Q: The target is a C_GCAxxG_C_C family protein from a Spirochaetaceae bacterium, and the binder is a nanobody.

Target: MNQNSLRSQTLSQIVEGRINKQRDLNCAETILYAANIAYNLELPHPALKLAAGFGGGMGVDSACGVLTGASMVFSAMFVKERGHESDRVKELNREYFERMRHILGHIDCAPIKERWRDETDGCLPVMVEAARVLEEIIDRELPQ

Starting design: EVQLVESGGGLVQAGGSLRLSCVASGILFIQSKLAWYRQPPGNERDWVATIFFAITRYADSVKGRFTVSRDNAKNTLYLQMNSLEPEDTATYYCWDDDEKIWGQGTLVTVSS

A model of the two together, with the target as the first chain:
């Protein structure tokens, strides 16, 4: 069996495989950790753990962790030095949030959980959709 | 300032293999959108392959024969070319899509 083909999973495949349960991750961590694997971002643990604070709508049921986790992925991939170097990362965030609002009906953690939470898998359906949209946007940003 | 220097070109028989290198000087190599292009004699530059983090894309004419890869510790982009054909004869160029900079090129000649 080819070990490299088993490790060549897409972002959405890694999330579908329940990395959140395997590693006991919140939604924001799930998105960032999965992207780190899928895209080989080489993020060190001190950077990865910064996602921990965004789970549960940052503790106040504000913006869903899948959205804030995706913002961290855009930062890792498309920001060279700092956020004010261009408008690009804000444009990517705006598009992602708008598409996710359309799909989920909400941006905030509490209403998303109420509508989308699965009794068995929790917020996994939300995380899978978040991964698919994120994957589509990243693929588009590659020249040719 | 980013500079790109290709090497590894040469004369090779059809069916053979060759590995090209492109050494980048500058910062943020890991975040760069890098590509290989080639210019056959008397023709326009054609896209060959692109790499961005772990994402790779290939022109149809080279899929399955060429592999783009990178070594971030060495700031080096590679193009492994297998099963070479005379039609692969070209000057191969490294391209940084973020900085819009070309390397000087390295000539690959594939003989029958």
């Amino acid at each position: 069996m080819n070990q490299n083909s088993l490790r060549s999973q897409t972002l959405s495949q890694i999330v579908e495989g329940r990395i959140n349960k395997q590693r006991d991750l919140n939604c924001a961590e799930t998105i960032l950790y999965a992207a780190n694997i899928a895209y080989n971002l080489e993020l060190p643990h001190p950077a990865l753990k910064l996602a921990a604070g965004f789970g549960g709508g940052m503790g106040v049921d504000s913006a869903c962790g899948v959205l804030t986790g995706a913002s961290m992925v855009f930062s890792a991939m498309f920001v060279k030095e700092r956020g004010h170097e261009s408008d690009r990362v804000k444009e990517l965030n705006r598009e992602y949030f708008e598409r996710m609002r359309h799909i989920l009906g909400h941006i905030d953690c509490a209403p998303i959980k109420e509508r989308w939470r699965d009794e068995t898998d929790g917020c996994l359906p939300v995380m899978v959709e978040a991964a698919r949209v994120l994957e589509e946007i990243i693929d588009r940003e590659l020249p040719q | 300032e980013v500079q790109l220097v290709e090497s590894g070109g040469g004369l090779v028989q059809a069916g053979g293999s060759l590995r090209l290198s492109c050494v980048a000087s500058g910062i943020l190599f890991i975040q760069s959108k890098l590509a290989w292009y080639r210019q056959p004699p008397g023709n326009e530059r054609d896209w060959v392959a692109t790499i961005f983090f772990a994402i790779t894309r290939y022109a149809d004419s080279v899929k399955g024969r060429f592999t783009v890869s990178r070594d971030n510790a060495k700031n080096t982009l590679y193009l492994q070319m297998n099963s070479l054909e005379p039609e692969d004869t070209a000057t191969y160029y490294c391209w940084d899509d973020d900085e819009k900079i070309w390397g000087q090129g390295t000539l690959v000649t594939v003989s029958s």

How does the nanobody sit on the target?

A: Every structure and change in binding here is a computed prediction, not an observation. Numbering is sequential along each chain.

The nanobody's CDR2 lays F52, F53 and I55 across a hydrophobic patch formed by target Y39, L41, M77, F78 and L142. Binder A54 makes a backbone hydrogen bond with target Y39, and binder R57 bonds to the target backbone at D139 and Q144. From CDR1, Q31 bonds to the backbone of target A76 and V79, and K33 to that of target E141. CDR3 meets target K80 and P143.

Q: What does L28P+R57H do?

A: It is predicted to be deleterious, so the start remains the working design. Proline still rests against target K80. Histidine keeps arginine's contact with target L142 and hydrogen-bonds to D139, but loses the bonds to the target backbone. Shorter reach, less charge or a stiffer CDR1 could each be responsible.

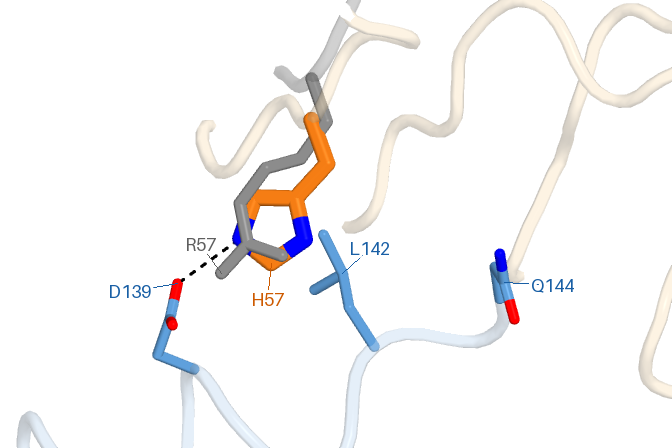
R57H near target D139, L142 and Q144, with the old side chain gray, the new one orange and target residues blue. In every panel, a dashed line is a polar contact in that particular model; the text goes by what most predictions agree on, which may be fewer bonds.

Q: How does I55K fare?

A: The predicted effect is deleterious. Lysine touches target Y39 and L142, as isoleucine does, and even adds a salt bridge to target D139. That bridge may not repay the cost of putting a charge where a branched hydrocarbon covers nonpolar surface.

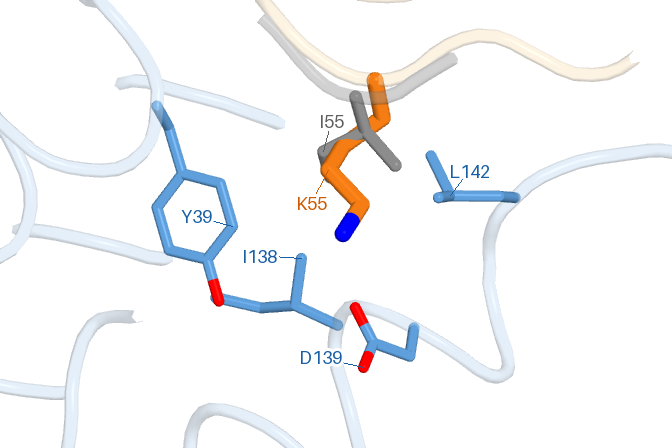
I55K beside target Y39, I138, D139 and L142.

Q: What about I30R+K33R?

A: This mutant is predicted to be beneficial and becomes the working design. Where isoleucine only touches target E42, R30 forms a salt bridge, though binder N72 loses its hydrogen bond to that glutamate. R33 keeps lysine's bond to the backbone of target E141 and adds a salt bridge to its side chain. Pairing with these acids plausibly helps, but neither arginine can be credited alone.

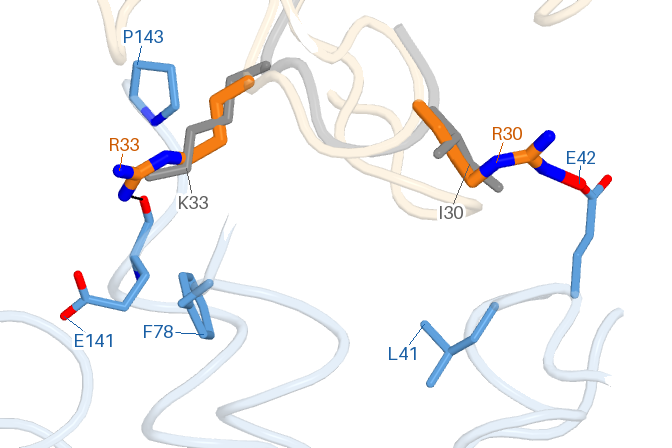
I30R and K33R with target E42, E141 and P143.

Q: And F52K+E99G?

A: The pair is predicted to be strongly deleterious, with no reliable bound structure to inspect. In the working design, F52 lies against target M77, F78 and L142, while E99 only grazes target K80. A charge entering that hydrophobic patch is therefore the likelier cause.

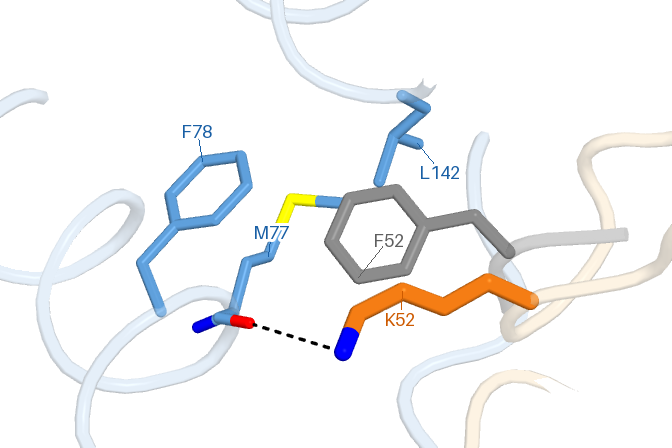
F52K among target M77, F78 and L142.

Q: What happens with D97F?

A: It is predicted to be neutral and is not carried forward. Phenylalanine touches target P143, as aspartate does. Elsewhere, binder R57 gains contacts with target L142 and Q144, while binder T50 loses target P143. The ring itself finds no new partner, which may be why it adds nothing.

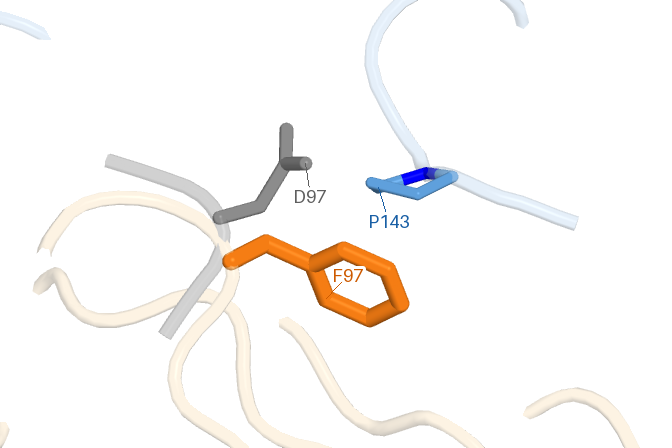
D97F next to target P143.

Q: What is the effect of R57Y?

A: Strongly deleterious, by prediction. Arginine lies along target L142 and holds target D139 through a backbone hydrogen bond and, in this prediction, a salt bridge. The mutant cannot be placed with confidence, but a rigid, uncharged ring seems a poor substitute for a flexible cation beside an aspartate.

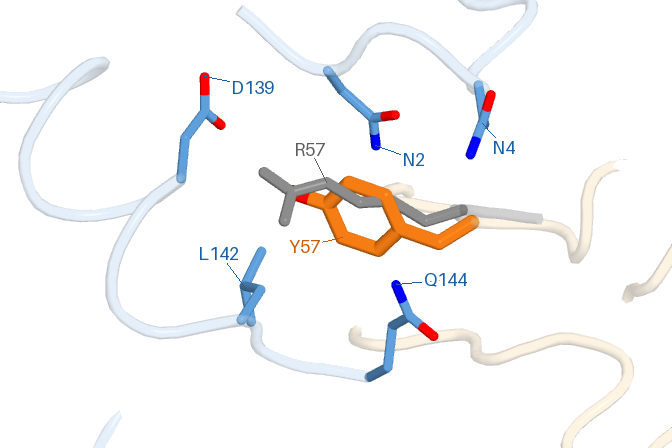
R57Y with target D139, L142 and Q144.

Q: How about L28I?

A: The prediction is beneficial, and I28 joins the working design. Both isomers lie against target K80 and E81, and the salt bridge from binder R30 to target E42 drops out of this structure. The contacts do not explain the gain.

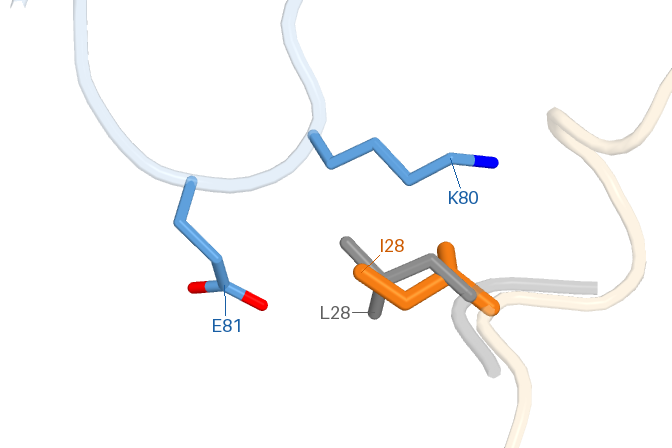
L28I beside target K80 and E81.

Q: What does F53I do?

A: It is predicted to be strongly deleterious. Isoleucine still reaches target L41 and M77 but loses the ring's contact with target Y39. The backbone hydrogen bond from binder A54 to Y39 also goes, as does binder T50's contact with target L142. The ring probably both fills the patch and positions the neighbouring backbone, so hydrophobicity alone seems insufficient.

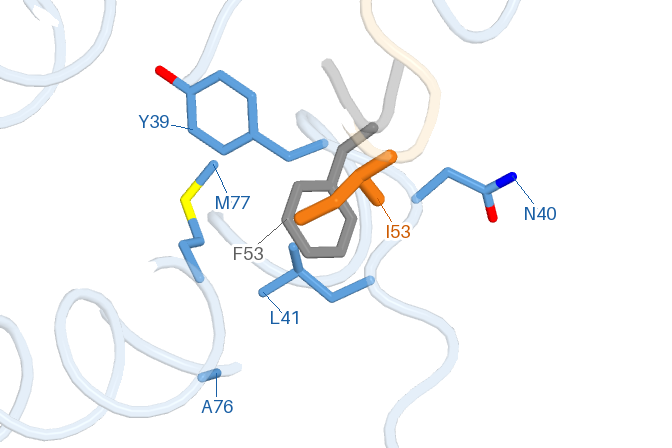
F53I with target Y39, L41 and M77.

Q: And S32H+F52N?

A: A strongly deleterious effect is predicted, and no dependable binding arrangement emerges. Serine scarcely reaches target K80, whereas F52 covers target M77, F78 and L142. As with lysine, a polar replacement at 52 likely suits that surface badly, though the bulkier histidine at 32 could contribute.

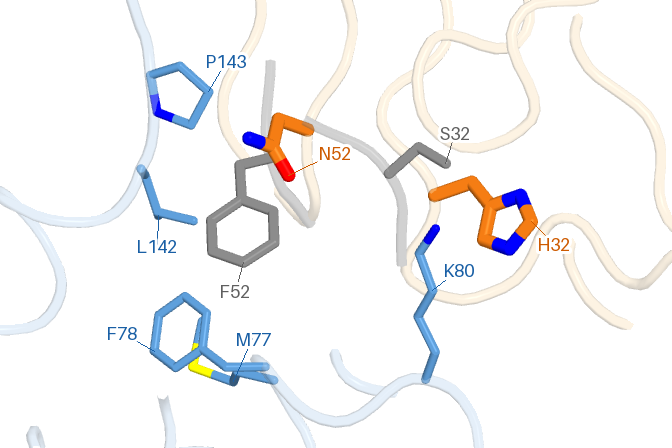
S32H and F52N near target M77, F78, K80 and L142.

Q: How does Q31N+S32A+R57K compare?

A: It is predicted to be beneficial, and all three mutations enter the working design. Glutamine bonds to the backbone of target A76 and V79; the shorter asparagine bonds to that of M77 and V79, and engages target K80 through hydrogen bonds and packing. A32, like serine, hardly touches K80. K57 gives up arginine's backbone bonds and its contact with target Q144, but forms a salt bridge with target D139 and stays against L142. The richer network at 31 is an appealing explanation, though this mutant does not isolate it.

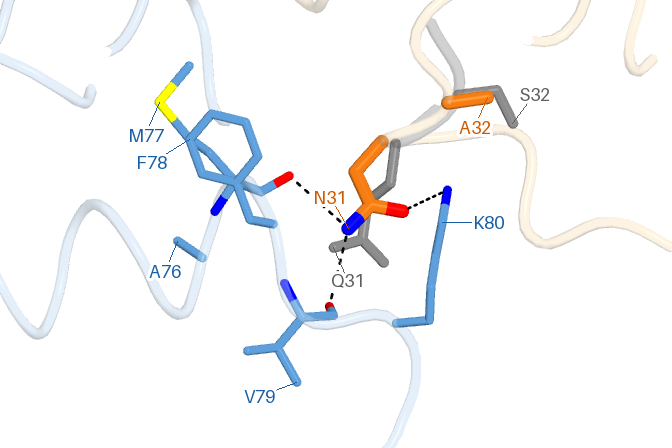
Q31N and S32A with target A76, M77, V79 and K80.

Q: What about R33E+F52L+D98G?

A: This combination is predicted to be strongly deleterious. Reversing the charge at 33 breaks the bonds to target E141, although glutamate finds target R88 instead. Glycine at 98 removes a salt bridge to target K80, and binder I28 and N31 also lose contacts with that lysine. L52 keeps phenylalanine's partners, so the lost charge pairs look more responsible.

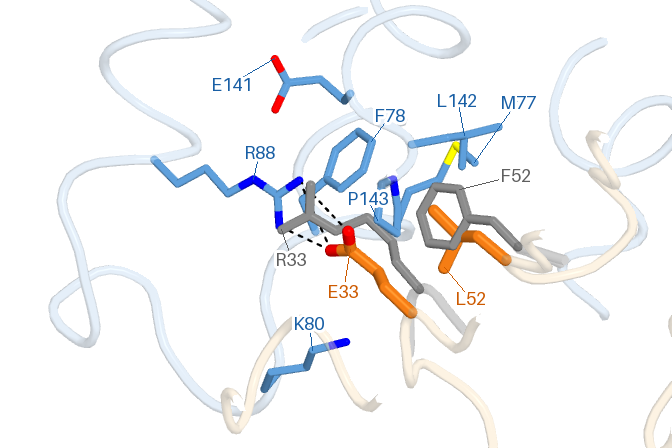
R33E and F52L with target M77, F78, R88, E141 and L142.

Q: What comes of F53L+I55W+D97M?

A: The predicted outcome is strongly deleterious, and the mutant's placement is too uncertain to read contacts from. In the working design, F53 and I55 share target Y39, while D97 touches target P143. Removing the ring at 53 echoes F53I, and tryptophan may crowd the patch, but the causes cannot be separated.

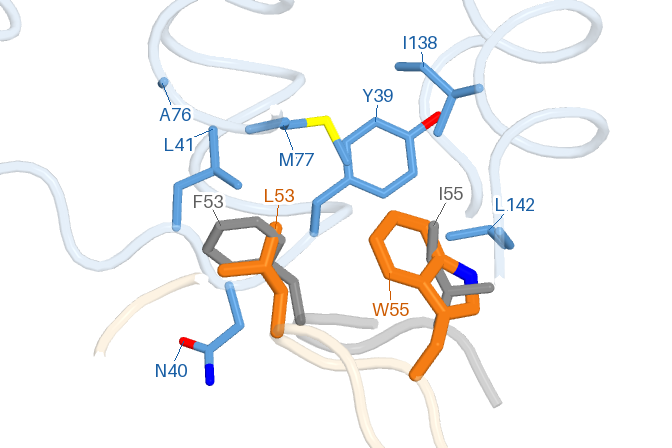
F53L and I55W near target Y39, L41, M77 and L142.

Q: And N31T+A35V+F52L?

A: It is predicted to be neutral, so the working design stays. Threonine keeps hydrogen bonds to target K80 but loses those to the backbone of M77 and V79. Valine touches target P143 as alanine does, and leucine retains target M77, F78 and L142. Added packing by binder R33 and T50 may offset the losses. Leucine appears tolerable at 52, at least in this company.

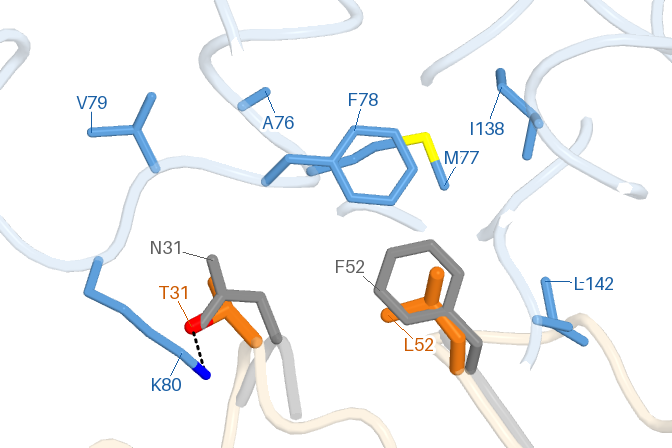
N31T and F52L with target M77, F78, V79, K80 and L142.

Q: What does I28H+R30E+N31G do?

A: It is predicted to be deleterious. Histidine loses isoleucine's hold on target K80 and E81, and glycine gives up asparagine's hydrogen bonds, merely brushing target M77. R30 again pairs with target E42 in the working design, so glutamate there turns attraction into likely repulsion. Any of the three could contribute.

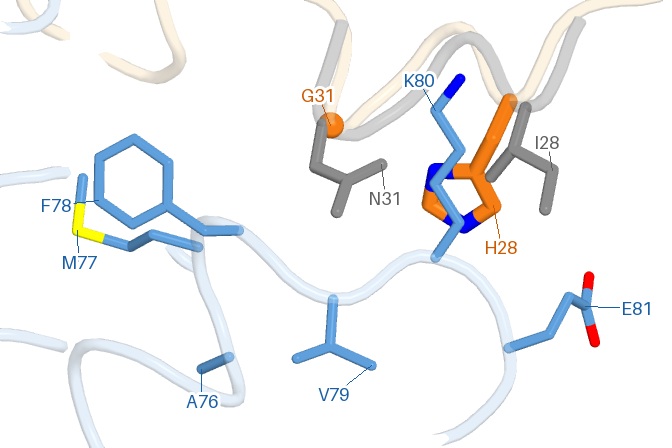
I28H and N31G beside target M77, V79, K80 and E81.

Q: How does N31Q+D97L fare?

A: Its predicted effect is deleterious. Glutamine keeps the bond to target V79's backbone but loses the hydrogen bonds to M77 and K80, and binder D98 also parts from K80. Leucine touches target P143 like aspartate. Since D97F is predicted to be neutral, the extra length at 31 is the likelier cause.

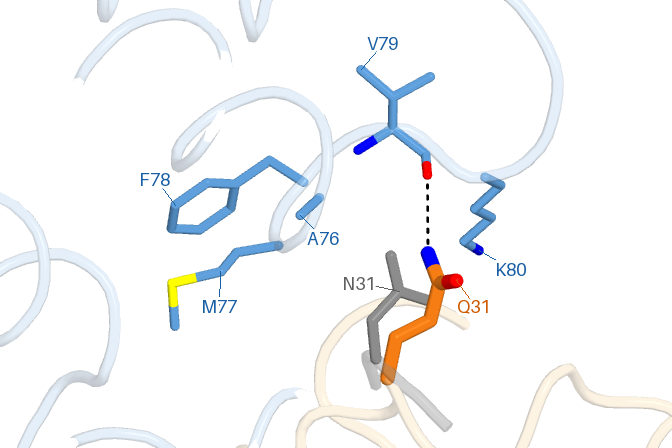
N31Q with target M77, V79 and K80.

Q: What about T50N+F53V+D98S?

A: It is predicted to be strongly deleterious and yields no trustworthy complex. The mutations replace T50, which bonds to the backbone of target P143; F53, which covers target Y39, L41 and M77; and D98, which pairs with target K80. The result fits the other replacements of F53, without singling that position out.

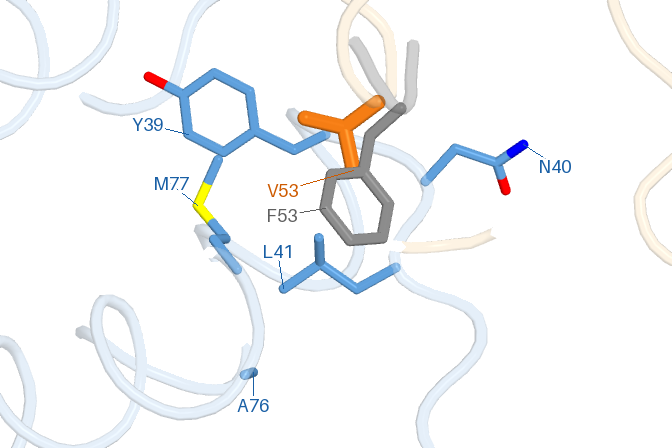
F53V near target Y39, L41 and M77.

Q: Which design is best overall?

A: The working design, carrying L28I+I30R+Q31N+S32A+K33R+R57K. It is predicted to bind far better than the start, and its interface is modelled with confidence.

Final design: EVQLVESGGGLVQAGGSLRLSCVASGIIFRNARLAWYRQPPGNERDWVATIFFAITKYADSVKGRFTVSRDNAKNTLYLQMNSLEPEDTATYYCWDDDEKIWGQGTLVTVSS

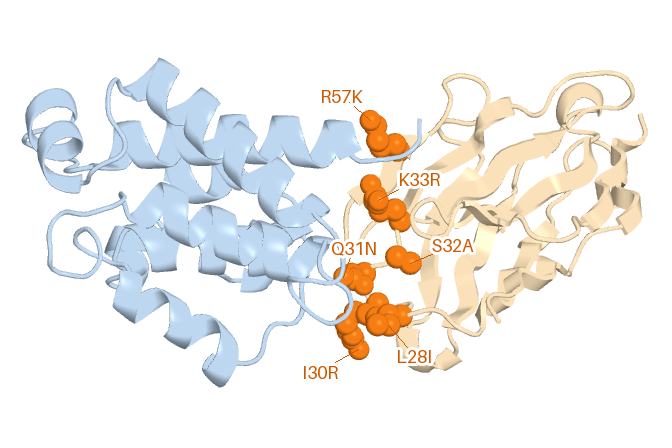
The final complex, with the target pale blue, the binder pale orange and side chains that differ from the start as orange spheres.

Q: What does this target want from a binder?

A: The predictions favor a hydrophobic centre in CDR2, over target Y39, L41, M77, F78 and L142. That means phenylalanine at binder position 53, phenylalanine or perhaps leucine at 52, and isoleucine at 55.

Around that centre they favor complementary charges: binder R30, R33 and K57 facing target E42, E141 and D139 respectively, and binder D98 facing target K80. In CDR1, a short hydrogen-bonding side chain at 31, such as asparagine, suits the target stretch from M77 to K80, and isoleucine is preferred to leucine at 28. Many of these preferences rest on combined mutations. Binder position 97 appears more permissive.

They disfavor smaller aliphatic residues at 53, polar or charged ones at 52, lysine at 55, tyrosine at 57, and acids facing the target's glutamates. A new salt bridge does not by itself improve predicted binding, especially when it costs a hydrophobic side chain at the centre.